Student: A tyrosine sits at the end of a target helix, just before a histidine-rich loop. What protein is this, and what faces it?

Tutor: It is a site-specific integrase from Haloarculaceae, possibly just one domain, facing a 79-residue minibinder. All structures and binding outcomes here are predicted, not measured.

Student: So we start from these sequences.

Target: MTESKPATPTARLGIYKQLDAVPESLRLGSYADRYDGTDIWSTWADQATATHTSQRYTTHVDRTARTWKQHMADRGRHHALARPLDIETWAETILDRCQPLSAYQIYFTKLEAFYEWLRYHPDHVHCYNPVLMAAAQHDAVATIWAAKIARREC

Binder: MSEIIKRFLKKYGKKFLKIFKKMGEKDPKSIREFIKKVKKDEILREQAIKKMSVLLYEDEGIDIEETKEFLKELFSPDN

In silico complex, binder last:
Amino acid sequence: MTESKPATPTARLGIYKQLDAVPESLRLGSYADRYDGTDIWSTWADQATATHTSQRYTTHVDRTARTWKQHMADRGRHHALARPLDIETWAETILDRCQPLSAYQIYFTKLEAFYEWLRYHPDHVHCYNPVLMAAAQHDAVATIWAAKIARREC
Amino acid sequence: MSEIIKRFLKKYGKKFLKIFKKMGEKDPKSIREFIKKVKKDEILREQAIKKMSVLLYEDEGIDIEETKEFLKELFSPDN
Repeated sequence: MTESKPATPTARLGIYKQLDAVPESLRLGSYADRYDGTDIWSTWADQATATHTSQRYTTHVDRTARTWKQHMADRGRHHALARPLDIETWAETILDRCQPLSAYQIYFTKLEAFYEWLRYHPDHVHCYNPVLMAAAQHDAVATIWAAKIARREC
Repeated sequence: MSEIIKRFLKKYGKKFLKIFKKMGEKDPKSIREFIKKVKKDEILREQAIKKMSVLLYEDEGIDIEETKEFLKELFSPDN
């Protein structure tokens, strides 16, 4: 229990603070065959946009889907089965064209929400959120997260 | 109903239902259908036991092994 919502990525993580702490049978990379060919993002996105009427939000969800799916396809991994390093390399590409707060508000809010939805989803294997792991352990994601935290605390 | 299930629900029933709400299974019919689905699919059953034991520990403080014992019984296949 925390006094208020903890700001740091480490404080938001569950029992698995980093990928090495995750038992191999629970690591997302072990599930490639089960996820191959599926569009998990669209299932989440339909639910997420059903509660939002903003065209801006929907546009950002669609843009995030396209860029994230392409990034993961280029790396040979399903968009629902990222490692923290996959998220770090994606963050690096986004920071070449966006300020950190914009990178968070447009892209990382959606990716974070997508993986948190998976972590609670009864049909999915996800026992950890790799976006939060990346924010705790990798420089580009940490930079994005620091901008998020700085805005929230103001 | 199994004694393991009864004991767990007496101690933790409200907390167990709270996790289902977060998982999107908000009414008794949807919870019952989820359990039926998990009983029929070994892969989903194994993953549900792993996930929910971790979630209940993280969100509600319930012992992981106690939760696994309960879930193994709750999700036990019909044959």

I'll name each swap on the binder, then the target residues it touches. Binder Lys51, in helix 3, hydrogen-bonds to the backbone of Leu118, Arg119, His121, His124 and His126. True or false: lysine 51 to tryptophan boosts affinity.

Tutor: False; predicted affinity falls sharply, and no reliable pose emerges. A bulky indole probably cannot replace an ammonium group surrounded by backbone carbonyls.

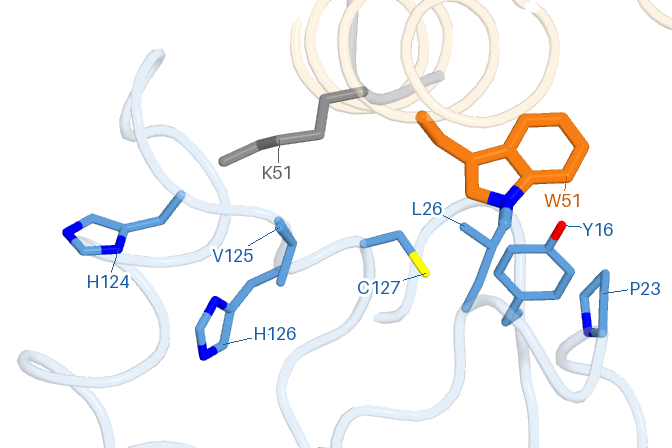
Lysine 51 to tryptophan near target His124 and His126, with the old side chain gray, the new orange and the target blue. These views use one predicted model apiece and draw its polar contacts as dashes; only those that persist from model to model count as bonds in the text.

Student: Would lysine 51 to arginine, at that same backbone cluster, hurt binding?

Tutor: Yes, it's predicted to hurt, and the pose is again uncertain. Charge alone seems insufficient: the broad, flat guanidinium may not fit where lysine's compact tip does.

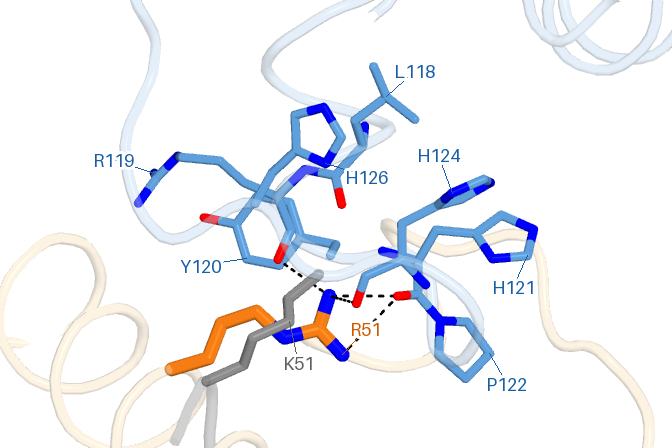
Lysine 51 to arginine beside target Leu118, Arg119 and His121.

Student: Glu58, in helix 3, touches Gly14, bonds to Ile15's backbone and pairs with Arg119. Does glutamate 58 to valine outperform the starting design?

Tutor: Yes, by a wide predicted margin, and it becomes the working design. The pose shifts: Val58 packs against target Tyr16 and makes a backbone-to-backbone hydrogen bond with Ile15, while binder Asp59 takes over the Arg119 salt bridge. Some contacts with target Pro122 and Asp123 go, but the compact side chain probably lets the helix settle closer.

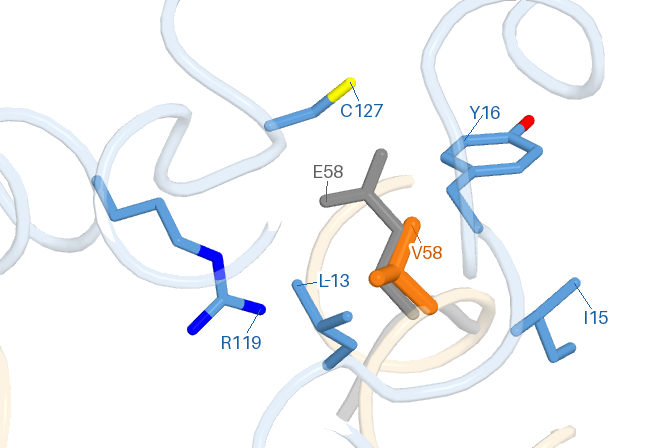
Glutamate 58 to valine near target Ile15, Tyr16 and Arg119, with the old binder overlaid on the new pose.

Student: Met23, in helix 1, rests on Tyr120 and Pro122. Should I worry about methionine 23 to leucine?

Tutor: Yes, predicted binding worsens greatly. Leucine keeps target Tyr120 but loses Pro122, suggesting that spanning both takes methionine's flexible reach.

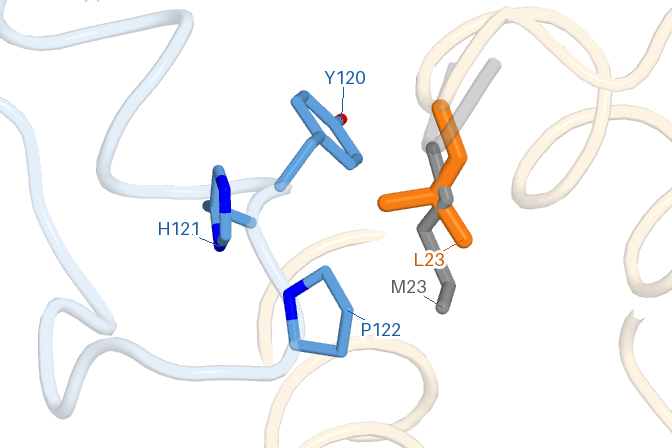
Methionine 23 to leucine beside target Tyr120 and Pro122.

Student: Gly24, in helix 1, has no consistent target contact. Rate glycine 24 to leucine: helps, hurts or neutral?

Tutor: It helps in the prediction, so we keep it. Leu24 only grazes target Pro122, but binder Ile19, Phe34 and Val54 gain packing on target Tyr120, Pro122 and Leu26, respectively. Replacing flexible glycine may steady the helix.

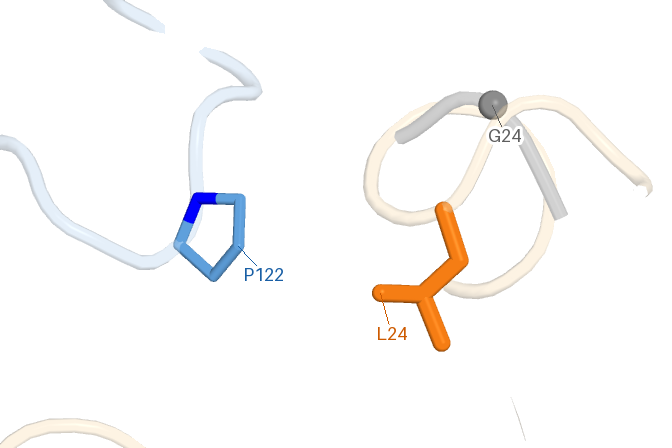
Glycine 24 to leucine near target Pro122.

Student: Lys37, in helix 2, now just brushes Asp123. True or false: lysine 37 to phenylalanine raises affinity.

Tutor: False; computed affinity drops steeply. The ring finds no lasting partner, and binder Ile19 and Tyr57 each lose a contact. Perhaps a positive charge near the target's aspartate matters even without close contact.

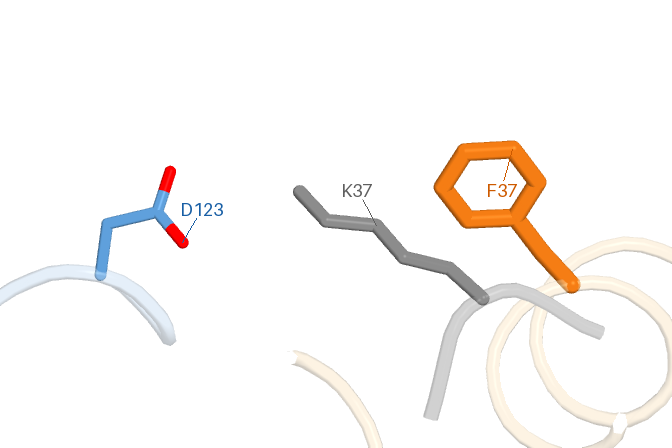
Lysine 37 to phenylalanine near target Asp123.

Student: Val54, in helix 3, packs against Leu26 and Cys127. Would valine 54 to isoleucine hurt?

Tutor: No, likely no real effect, so valine stays. Isoleucine touches the same pair, and its extra carbon apparently fits without adding much.

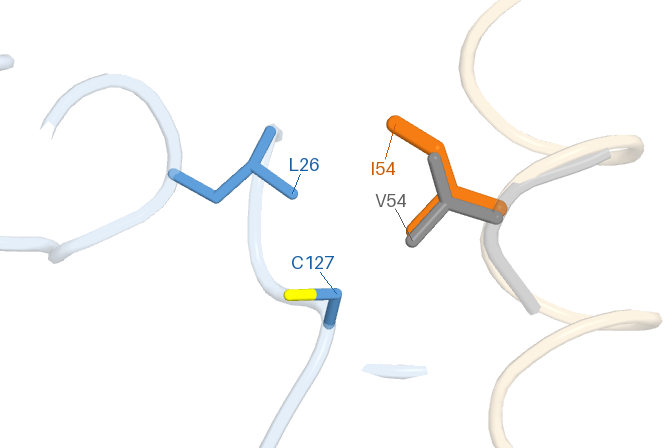
Valine 54 to isoleucine beside target Leu26 and Cys127.

Student: Tyr57, in helix 3, lies against Ile15 and Tyr16. Does tyrosine 57 to arginine outperform the working design?

Tutor: No, it is predicted to underperform badly. Arginine keeps only target Ile15, and binder Ile19 loses Tyr120. A ring probably covers this nonpolar patch better than a charged chain.

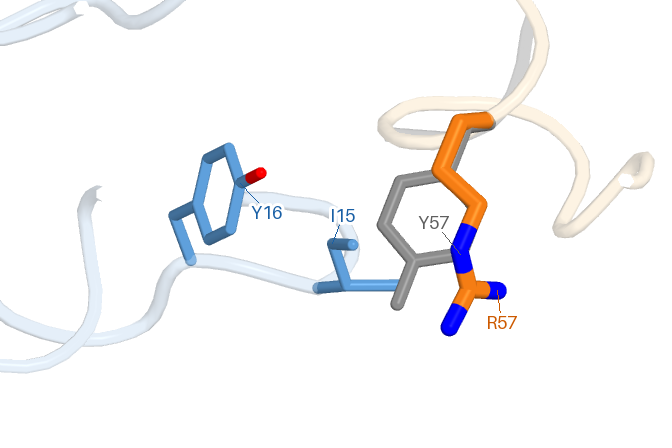
Tyrosine 57 to arginine beside target Ile15 and Tyr16.

Student: Phe34, in helix 2, sits on Pro122. I'm worried phenylalanine 34 to tyrosine might wreck binding. Should I be?

Tutor: No, modelled binding is about the same, and phenylalanine stays. Either ring meets the target's proline, so the hydroxyl seems to add little.

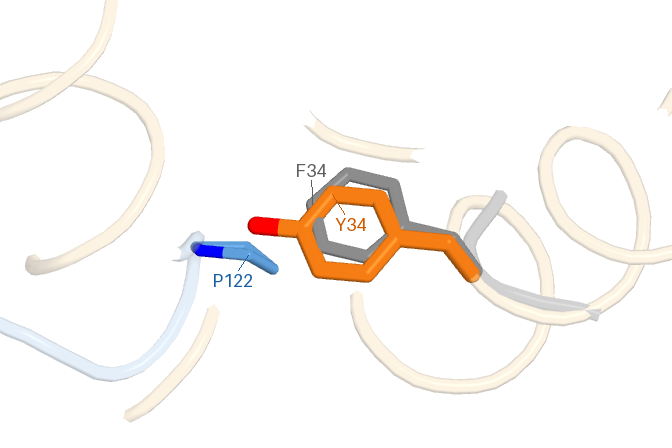
Phenylalanine 34 to tyrosine beside target Pro122.

Student: Lys22, in helix 1, leans on Tyr120. How do you rate lysine 22 to leucine?

Tutor: Neutral, by prediction, so lysine stays. Leucine leans on the same ring, suggesting this contact relies on carbon atoms more than charge.

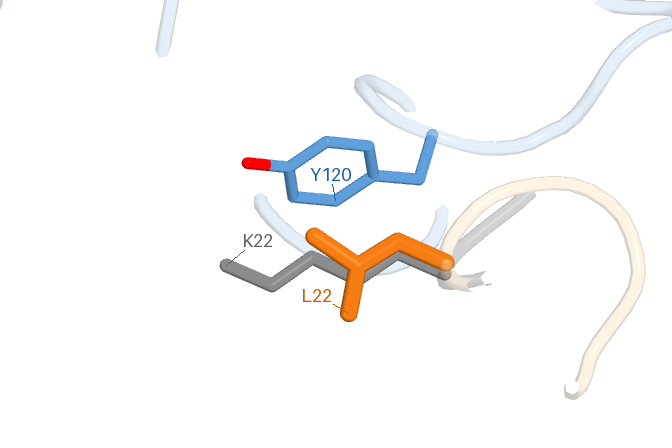
Lysine 22 to leucine beside target Tyr120.

Student: Lys51 still bonds to the backbone around His121. True or false: lysine 51 to leucine boosts affinity.

Tutor: False; expected affinity plunges, with no dependable pose. Leucine's side chain donates no hydrogen bonds, and all the replacements tried point to a need for lysine itself.

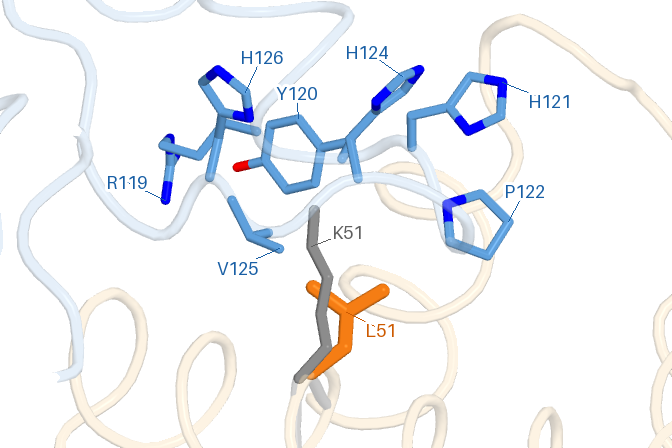
Lysine 51 to leucine, overlaid on the earlier pose near target His121, His124 and His126.

Student: Asp59, in helix 3, pairs with Arg119 and hydrogen-bonds to Tyr120. Would aspartate 59 to glutamate hurt?

Tutor: No, it should help, and it joins the working design. Both interactions persist, and binder Lys26 gains packing on target Glu116, Trp117 and Tyr120, though binder Tyr57 loses Tyr16. The longer acid may give helix 1 freedom to settle.

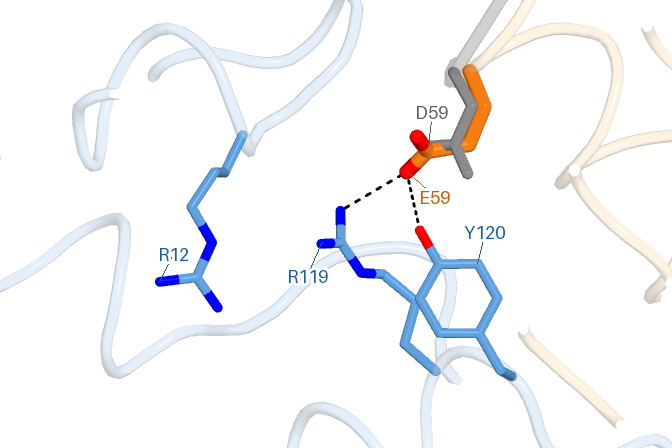
Aspartate 59 to glutamate near target Arg12, Arg119 and Tyr120.

Student: Leu55, in helix 3, packs against Tyr120. Does leucine 55 to aspartate outperform the working design?

Tutor: No, its predicted binding is far weaker, and the pose is unresolved. Burying a carboxylate against that ring is probably costly.

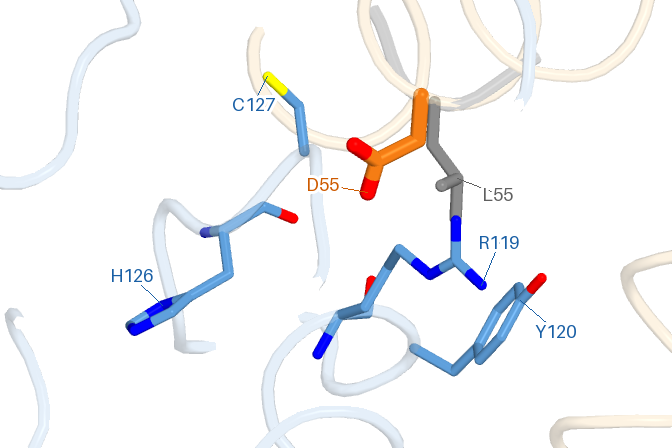
Leucine 55 to aspartate, overlaid on the earlier pose near target Arg119 and Tyr120.

Student: Ser30, in helix 2, touches and hydrogen-bonds to His121. Should serine 30 to asparagine worry me?

Tutor: Yes, binding is predicted to worsen severely. Asparagine makes no stable target contact, and binder Lys26 loses its packing. The amide may be too large here.

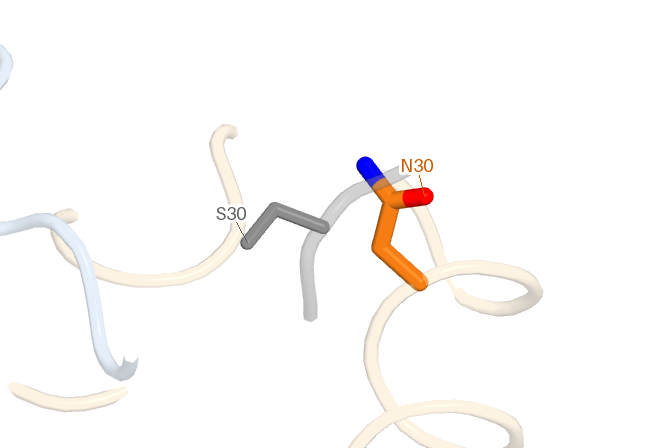
Serine 30 to asparagine, with the old binder overlaid on the new pose.

Student: Asp27, in a loop, touches the target's Gln47 and Trp117 and hydrogen-bonds to the latter. Rate aspartate 27 to asparagine.

Tutor: It hurts predicted binding. Asparagine still bonds to target Trp117 and adds bonds to the backbone there and at Tyr120, but it leaves Gln47, and binder Lys26 and Val58 each lose a contact. The charge may matter more than extra hydrogen bonds.

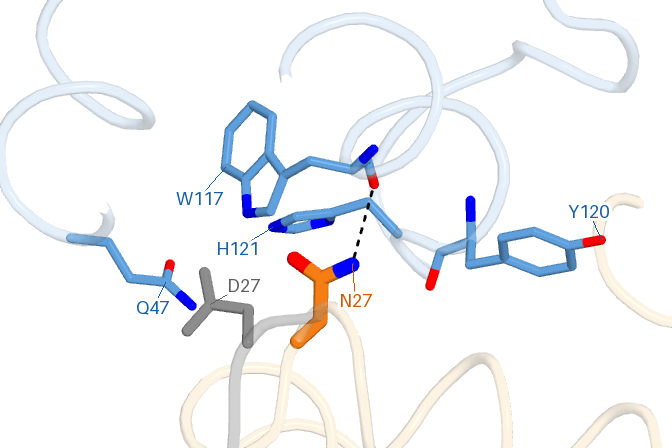
Aspartate 27 to asparagine among target Gln47, Trp117, Tyr120 and His121.

Student: From that same spot by Trp117, true or false: aspartate 27 to phenylalanine raises affinity.

Tutor: False; modelled affinity falls a long way. The ring packs on target Pro122 instead, and binder Ser30 loses His121. Despite new contacts elsewhere, a small acid seems to hold this loop better.

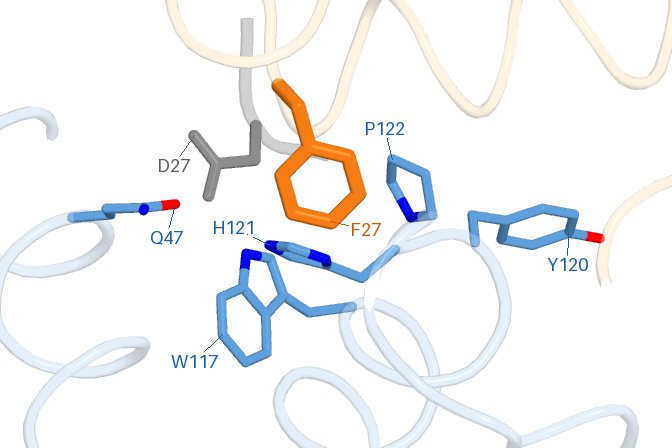
Aspartate 27 to phenylalanine near target Trp117, His121 and Pro122.

Student: Back at Ser30 and its bond to His121, would serine 30 to threonine hurt?

Tutor: Yes, heavily, according to the prediction. Threonine retains a hydroxyl yet loses target His121, and binder Asp27 loses Trp117. As with asparagine, added bulk is the likely trouble.

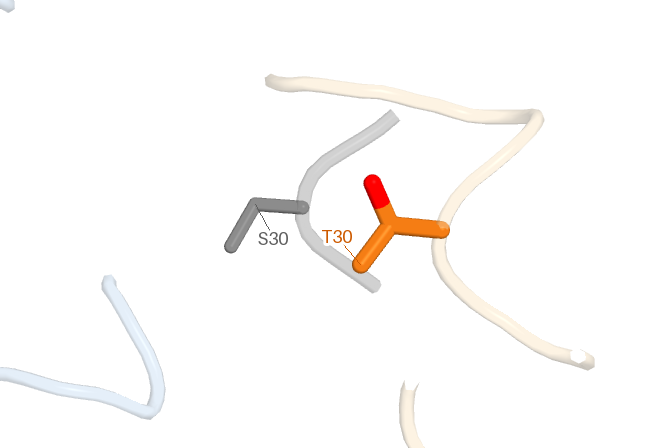
Serine 30 to threonine, with the old binder overlaid on the new pose.

Student: Glu59 holds Arg119 and Tyr120. Does glutamate 59 to valine outperform the working design?

Tutor: No, it is expected to fall far behind, with no trustworthy pose. Valine can make neither the salt bridge nor the hydrogen bond, which both acids supply.

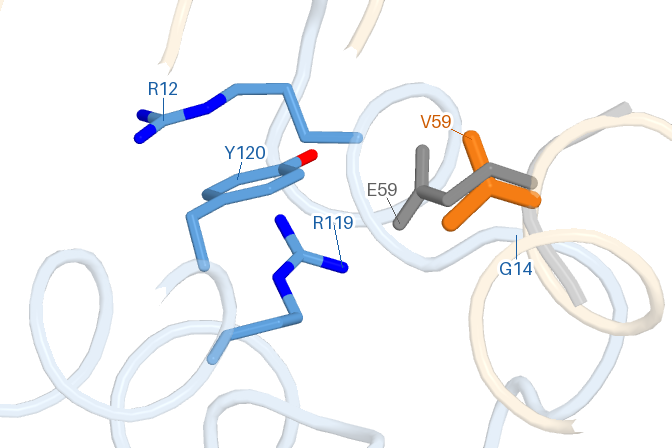
Glutamate 59 to valine, overlaid on the earlier pose near target Arg119 and Tyr120.

Student: Which design comes out best?

Tutor: The one combining glutamate 58 to valine, glycine 24 to leucine and aspartate 59 to glutamate. It is predicted to bind far better than the start, with a confidently modelled interface.

Its sequence: MSEIIKRFLKKYGKKFLKIFKKMLEKDPKSIREFIKKVKKDEILREQAIKKMSVLLYVEEGIDIEETKEFLKELFSPDN

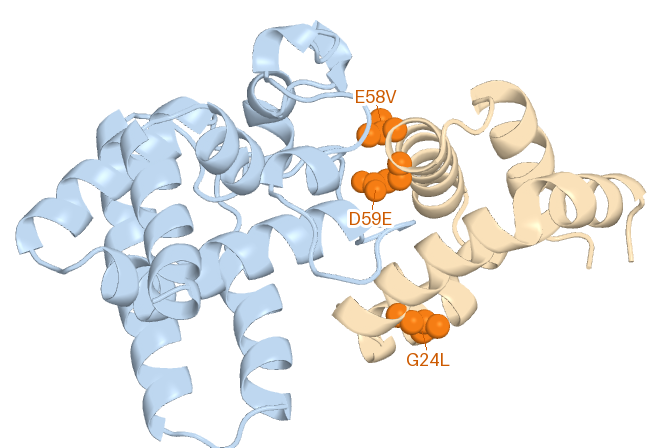
The final complex, with the target pale blue, the binder pale orange and the changed side chains as orange spheres.

Student: So what does this target want from a binder?

Tutor: The predictions favor Lys51 reaching into the target's loop backbone, and an acid at binder position 59, preferably glutamate, for target Arg119 and Tyr120. They favor nonpolar packing too: binder Leu55 on Tyr120, Met23 across Tyr120 and Pro122, and Tyr57 and compact Val58 by Ile15. Binder Asp27 and Ser30 supply small polar partners for target Trp117 and His121, while leucine beats glycine at binder position 24.

Binder positions 22, 34 and 54 tolerate the swaps tried. The predictions argue against replacing Lys51, enlarging Ser30, removing the charge at 27, 37 or 59, shortening Met23, or putting charge at 55 or 57.